Scientist: Which surface does this minibinder cover on TsaE, the tRNA threonylcarbamoyladenosine biosynthesis protein from Oomycota?

The target sequence is MEQLGARVAGQCRRGDVIFLKGDLGCGKTCFARGFIRERTQNAAMQVTSPTYLLVNTYEQSESTCIYHVDLYRLESVGEQDMAALGLVDAFTNGLSLVEWSERLDEASVPSERLDVQITYDDDDDSVRYVSLHPFGPRWTSESAH

The starting binder is RVPYRLELEGEILSATFTVSPKALEKIKEVLKNYPNILARVKETLKGELIFTIAGVKPSYYPELDKLIDEVIEIVENN

The two are predicted to dock like this:
């Protein structure tokens, strides 16, 4: 899972948004750890789920940040919440990994994104299936691989 | 005593602190008691932790003020 996160990170550019979908404990944070370690070039980076913090931000450079977002505890996320969490700027200028993206109001969902769906194998909880679902012109023909 | 930055943008009132990793862990436990307050943390290139809490409308400001006081105490003791 971490290696897949690192591979996707290598294909990303400013403004990319990735929705991490799947049940609790399915590997979303492991994917995020690989992604963040690759972009920051820090293999020892400690990455835990944001949970009650909602947003953990990691500086990659003076102008680029990685946003690890977990919206689980919010019933809905509207325009004011987006602004207060810094997510308007994050989705425009940063690299964003969003857990529990279903909490976003429809108007707040970016039209250009990559959905990463992680599911368990029913018989072997060490096995994960990952599917990549691109949305928008940025992702439609070449970037989801 | 504890330096923090209080900002108002529109109706969004926010407070920003620099915190230690140990203080942040204690703050995470306290956040469970403040469901209307948004929180985020940023780790800078230098390894600093910049913690921000916000109330997005005036009805949340008393809750935010209470959380600010708790965060100040946690930072002072860690």

Colleague: It covers the target's strand from Val55 to Tyr58, the loops at either end, and a neighbouring patch that includes Arg73, Leu74 and the helix from Gln80 to Leu85. The binder's third strand pairs with the target's strand, while its first helix rests against the target's Tyr52 and Leu53. Every structure and outcome here is computed, not measured.

Scientist: As a first step, is I12F+L24I+Y34Q+F51W favourable or unfavourable for binding?

Colleague: Strongly unfavourable, by prediction. In the baseline, the best design so far, binder Ile12 touches the target's Ala83 and Ala84, binder Leu24 and Phe51 meet target Leu53, and binder Tyr34 grazes target Arg73. The variant has no reliable placement. Larger rings may crowd the interface, but no edit is isolated.

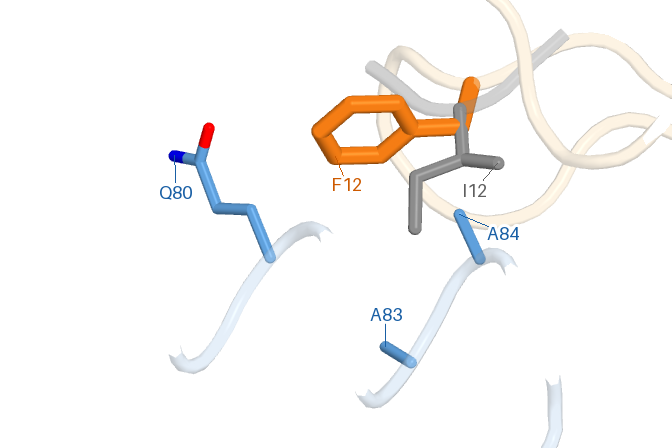
I12F near target Gln80, Ala83 and Ala84, with the old side chain gray, the new one orange and target residues blue. Dashes in these pictures mark polar contacts in a single prediction; some don't hold up in repeat predictions, and the text doesn't count them.

Scientist: After L31I+L38Y+R40L+F51R, how well does the binder bind?

Colleague: Probably far less well, with its position uncertain. Binder Leu31 and Phe51 normally pack against target Leu53, Leu38 sits among the target's Leu54, Leu74, Asp81 and Leu85, and Arg40 hydrogen-bonds to the backbone of target Ala84. Bringing a hydroxyl and a charge into largely greasy surroundings could be costly, as could losing that bond.

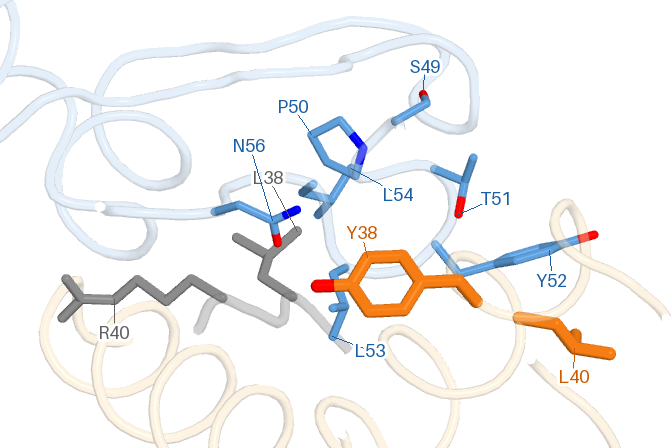
R40L and L38Y, overlaid on the baseline pose, near target Tyr52, Leu53 and Leu54.

Scientist: Does E43K+L45F reduce affinity for the target?

Colleague: No, predicted affinity stays about level. Binder position 43 keeps its backbone bonds to target Thr57 and Glu59 despite the charge reversal. In the following loop, binder Phe45 still holds target Glu59 but loses leucine's contacts with Gln60 and Ser61, and binder Thr44 leaves that glutamate. This peripheral packing seems dispensable.

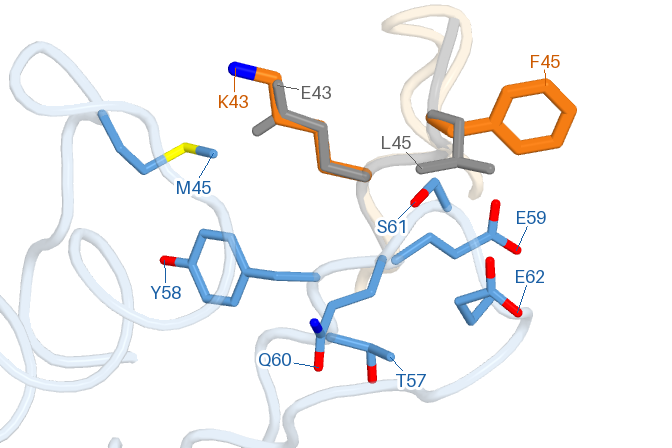
L45F and E43K beside target Thr57 through Ser61.

Scientist: With L31E+A39D+E43D+T44W, does the binder become less sticky?

Colleague: Yes, much less in the prediction, and no trustworthy complex emerges. Binder Leu31 and Ala39 both lie against target Leu53, where acids would be poorly hydrated. Aspartate also tends to disfavour strands, which may disturb pairing at binder positions 39 and 43. What tryptophan does at Thr44's contact with target Glu59 is unknown.

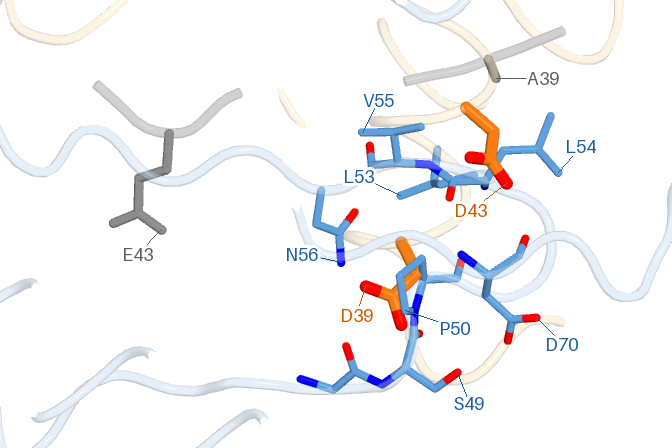
E43D and A39D, overlaid on the baseline pose, near target Leu53, Val55 and Asn56.

Scientist: Is I12M+V41Y favourable or unfavourable?

Colleague: The prediction is very unfavourable. Binder Val41 bonds to the backbone of target Val55 and Thr57, with its side chain against Leu53 and Asn56. Tyrosine may be too bulky there. Without a dependable pose, though, I can't separate that from putting flexible methionine against the target's Ala83 and Ala84.

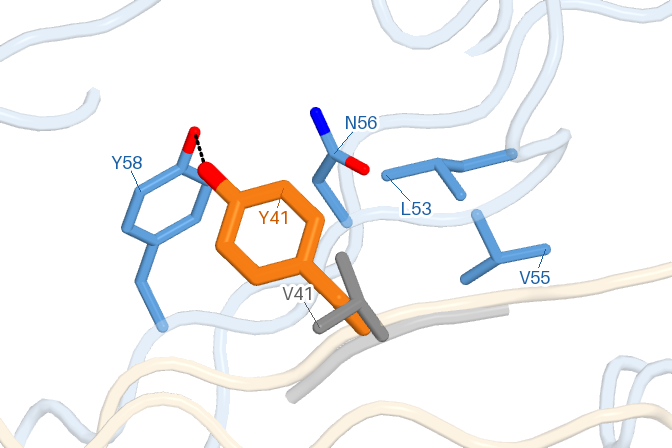
V41Y beside target Leu53, Val55, Asn56 and Tyr58.

Scientist: How well does it bind after P35G+A39Y+V41I+V56I?

Colleague: Probably much less well, and the new contacts can't be trusted. Glycine could loosen the binder loop where Pro35 makes a backbone bond to target Arg73. The other edits add bulk, at binder positions 39 and 41 against target Leu53 and at 56 against target Gln80. Crowding is plausible too.

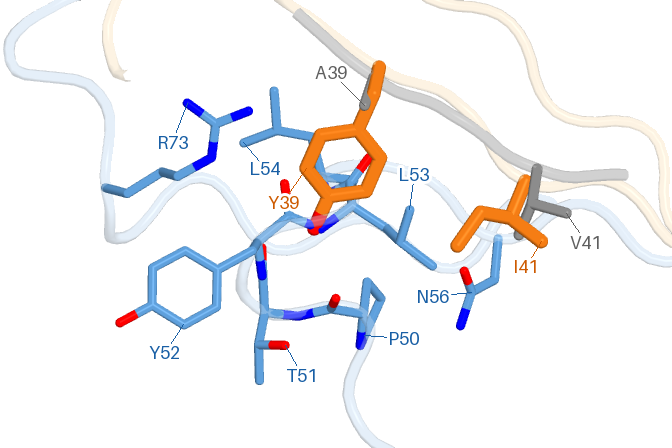
A39Y and V41I, overlaid on the baseline pose, near target Tyr52, Leu53 and Asn56.

Scientist: Does K28E+E43P reduce affinity?

Colleague: Yes, the predicted drop is large, with no settled pose. Binder Lys28 lies on target Leu53 from the first helix, while Glu43 pairs with target Thr57 and Glu59. Proline lacks the amide hydrogen used in strand pairing, so I suspect it, although this step doesn't separate the edits.

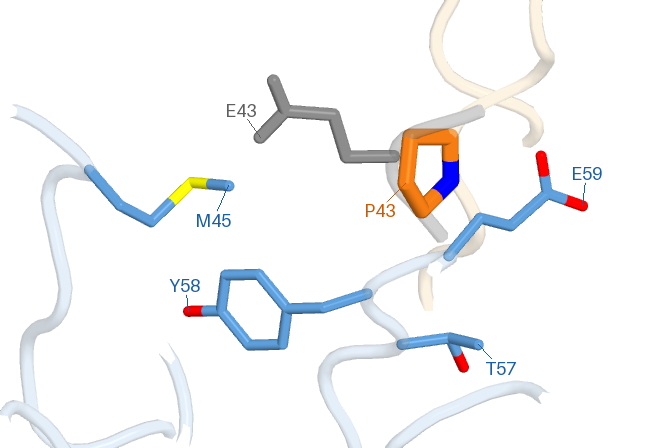
E43P beside target Thr57, Tyr58 and Glu59.

Scientist: Does K22R+K28E make it less sticky?

Colleague: No, it is modelled as about equally sticky. Binder position 22 has no stable target contact with either residue. Binder Glu28 packs against target Leu53 as lysine does, probably through the hydrocarbon part of its side chain. That strengthens the case against proline in the previous step.

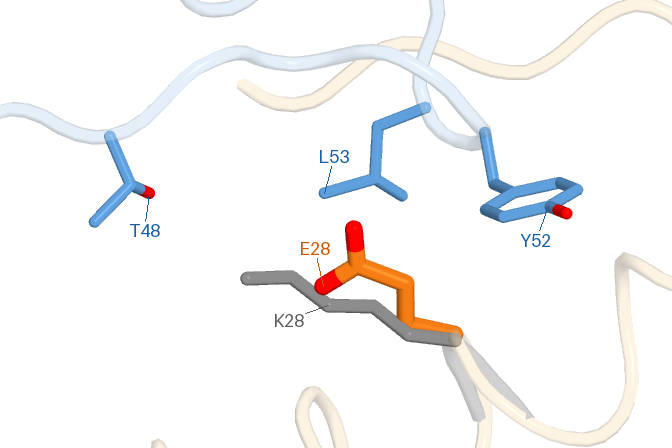
K28E near target Thr48, Tyr52 and Leu53.

Scientist: Is K42L+E43R+L45K+V56P favourable or unfavourable?

Colleague: Unfavourable by a wide predicted margin. The edits remove binder Lys42's salt bridge to target Glu59, put positive charges farther along that binder segment, and place proline in the binder loop touching target Gln80. Proline might distort that loop, but the variant's placement is too uncertain to identify a cause.

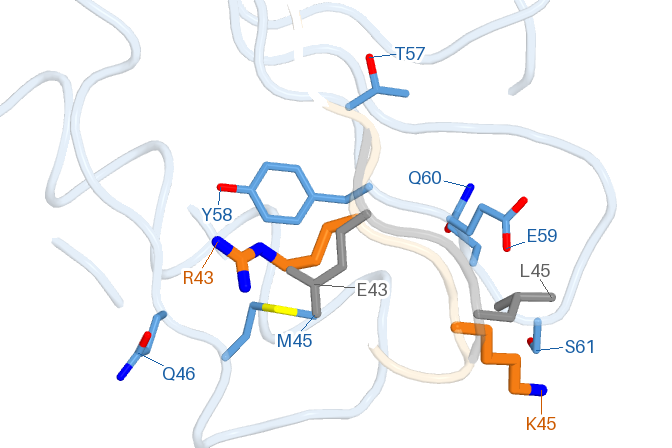
E43R and L45K near target Thr57 through Ser61.

Scientist: After V41S+V56T, how well does it bind?

Colleague: Probably about as well as before. Binder Ser41 keeps the strand pairing and the contact with target Leu53, and replaces packing against target Asn56 with a hydrogen bond to it. Binder Thr56, shaped much like valine, still meets target Gln80. Small polar side chains appear acceptable at both positions.

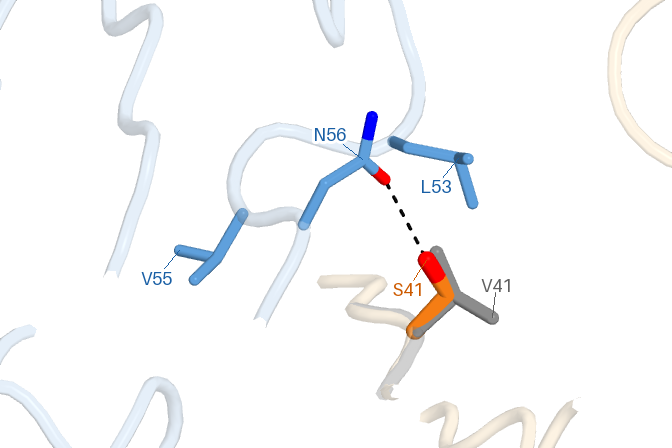
V41S beside target Leu53, Val55 and Asn56.

Scientist: Does R40I+V41L+K42T+F51L reduce affinity?

Colleague: Yes, sharply in the prediction, leaving no credible pose. Binder Arg40, Val41 and Lys42 run along the target's strand, and Phe51 helps cover target Leu53. Isoleucine cannot reproduce arginine's side-chain hydrogen bonding, and leucine again enlarges position 41. Either might matter, but these edits arrive together.

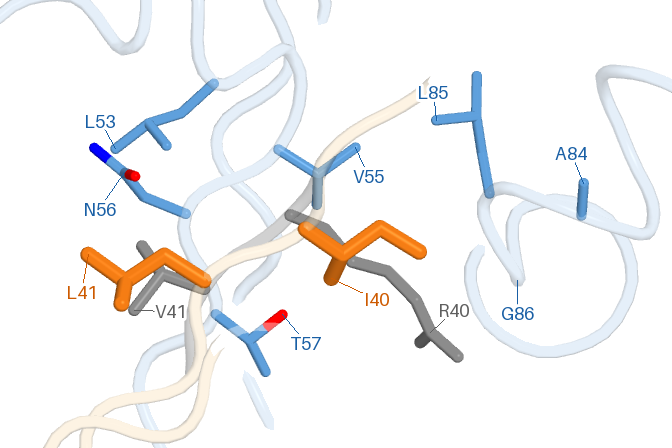
R40I and V41L near target Leu53, Val55, Ala84 and Leu85.

Scientist: With K28E+L49A, is it less sticky?

Colleague: Yes, it is expected to be far less sticky, and its placement is unclear. Binder Glu28 is tolerated against target Leu53 alongside K22R, so suspicion falls on L49A. Leu49, in the binder's fourth strand, makes no lasting target contact. The contacts don't explain this, though shortening it might weaken the binder's own core.

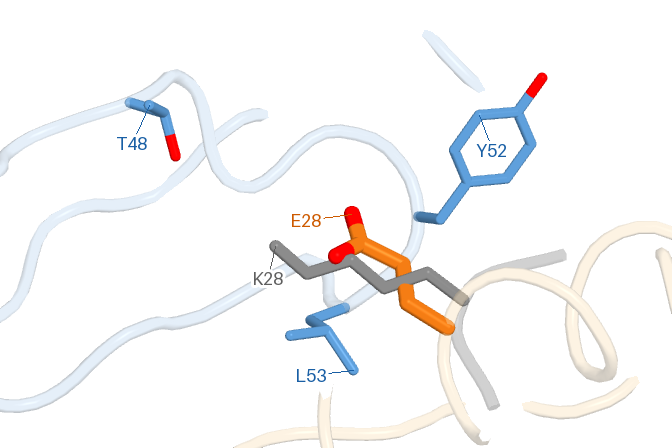
K28E with target Thr48, Tyr52 and Leu53.

Scientist: Is L38Y+A39L+E43D+L45I favourable or unfavourable?

Colleague: Heavily unfavourable, as computed, with no reliable complex. Binder positions 38 and 39 both grow against the target's leucines, aspartate returns to the paired strand, and the binder loop beside target Glu59 gains a differently branched side chain. L38Y and E43D each recur from poorly predicted variants, but neither is isolated.

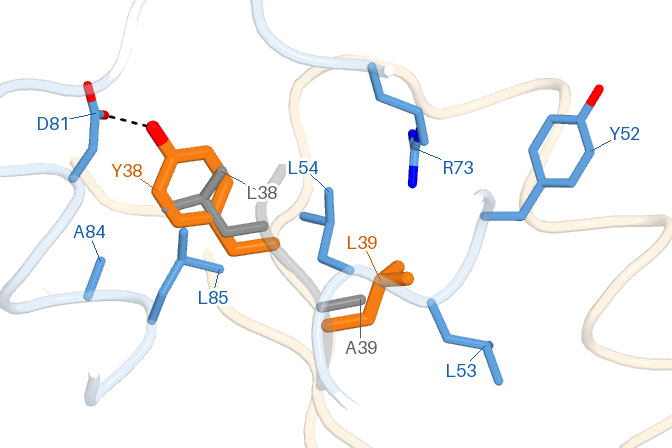
L38Y and A39L near target Leu53, Leu54, Leu74 and Leu85.

Scientist: How well does it bind after K42V+E43F?

Colleague: Probably better than before, so this becomes the baseline. Binder Phe43 keeps its backbone bonds and adds packing against target Asn56 and Tyr58. Binder Val42 still touches target Thr57 and Glu59, without the salt bridge. Elsewhere, binder Pro35 loses its bond to target Arg73, and binder Val41 its contact with target Leu53. The new aromatic packing and valine's preference for strands may outweigh those losses, though the credit belongs to the pair.

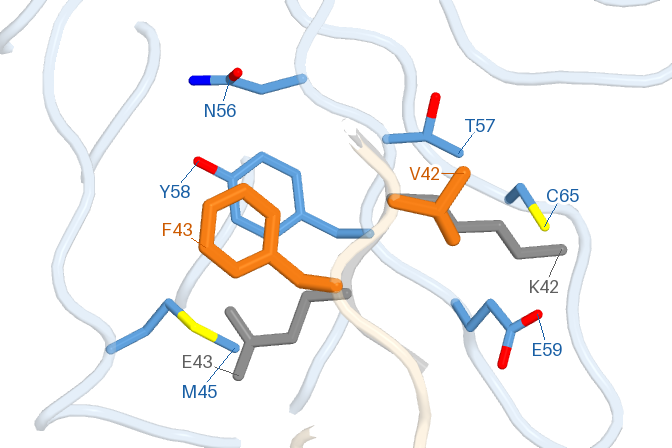
E43F and K42V beside target Asn56, Thr57, Tyr58 and Glu59.

Scientist: On that baseline, does K32F+R40F reduce affinity?

Colleague: Yes, the modelled reduction is large. Binder Phe32 touches target Tyr52 as lysine does. Binder Phe40 still packs against target Val55 and Leu85, but arginine's bond to the Ala84 backbone and the backbone pairing with Leu53 both disappear. Binder Ile12 also loses target Ala83, and binder Leu38 loses target Asp81. I infer that greasy packing alone can't replace Arg40, although K32F may contribute.

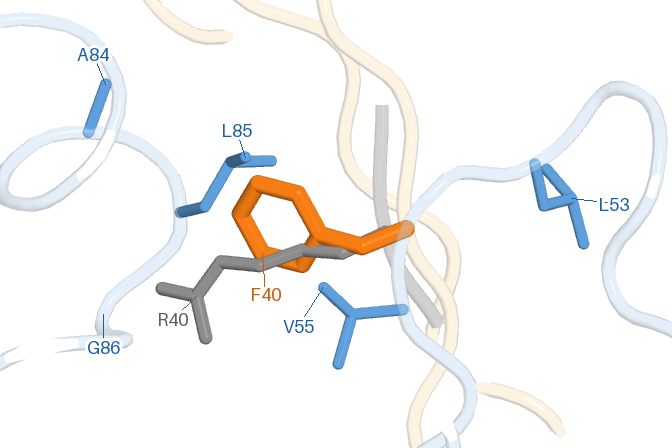
R40F near target Leu53, Val55, Ala84 and Leu85.

Scientist: With R5K+K28E+F51L+I72T, does it become less sticky?

Colleague: No, it is predicted to become stickier, and these edits join the baseline. Binder Glu28 keeps the contact with target Leu53, while Leu51 only brushes it. Binder Val41 regains that leucine and gives up target Asn56. Positions 5 and 72, in the binder's first strand and second helix, have no steady target contact before or after. Repacking around target Leu53 may help, but the contacts don't clearly explain the gain.

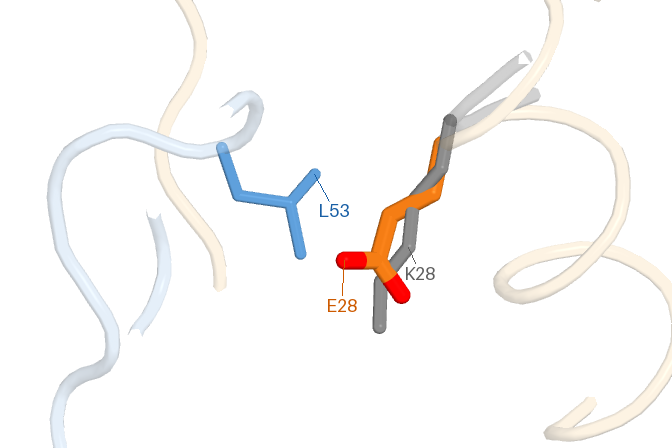
K28E beside target Leu53.

Scientist: Is I37L+L38F favourable or unfavourable?

Colleague: Strongly unfavourable in the prediction. Binder Leu37 preserves the backbone bond to target Arg73. Binder Phe38 keeps leucine's partners and also reaches target Ala84, but binder Arg40 loses its bond to that alanine, and binder Val56 leaves target Gln80. The ring may nudge the target's helix away, which would fit the tyrosine variants too, though I37L isn't ruled out.

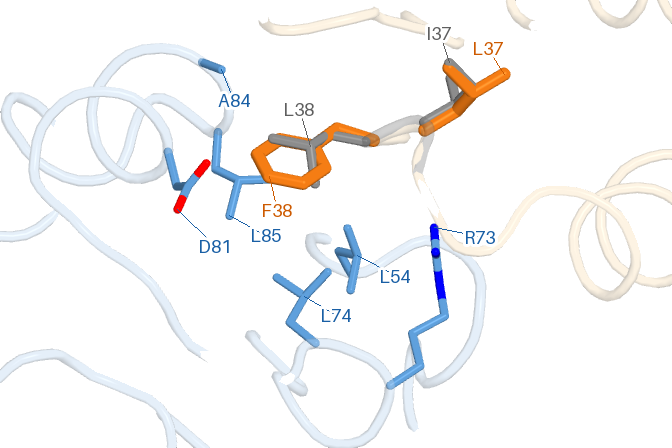
L38F and I37L near target Leu54, Arg73, Leu74, Ala84 and Leu85.

Scientist: Which design comes out best overall?

Colleague: The one carrying K42V+E43F and R5K+K28E+F51L+I72T. It is predicted to bind far better than the start, with a confidently modelled interface.

Its sequence is RVPYKLELEGEILSATFTVSPKALEKIEEVLKNYPNILARVVFTLKGELILTIAGVKPSYYPELDKLIDEVTEIVENN

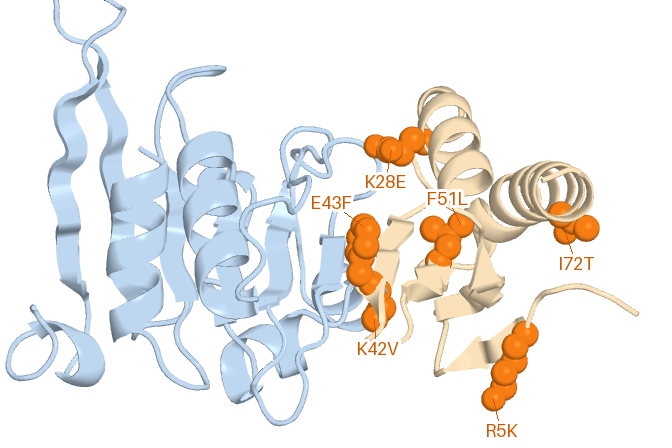
The whole final complex, with the target pale blue, the binder pale orange and side chains that differ from the start as orange spheres.

Scientist: So what does this target want from a binder?

Colleague: The predictions favour a strand that pairs, through binder positions 40, 41 and 43, with the target's backbone from Leu53 to Glu59. They favour leucine at binder 38 for the target's leucine-rich patch, and arginine at 40 to reach the backbone of target Ala84. Small residues suit binder 39 and 41, with serine tolerated at 41. Valine at 42 works together with phenylalanine at 43, which packs against target Asn56 and Tyr58, so the salt bridge to target Glu59 looks optional. Binder Leu24 and Leu31 give target Leu53 a hydrophobic cover, while position 28 accepts either charge.

The designs predicted to fare poorly suggest avoiding rings at binder 38, extra bulk at 39 or 41, replacement of Arg40, proline or aspartate in the paired strand, and a shortened Leu49. Those warnings all come from combined edits, so each remains an inference.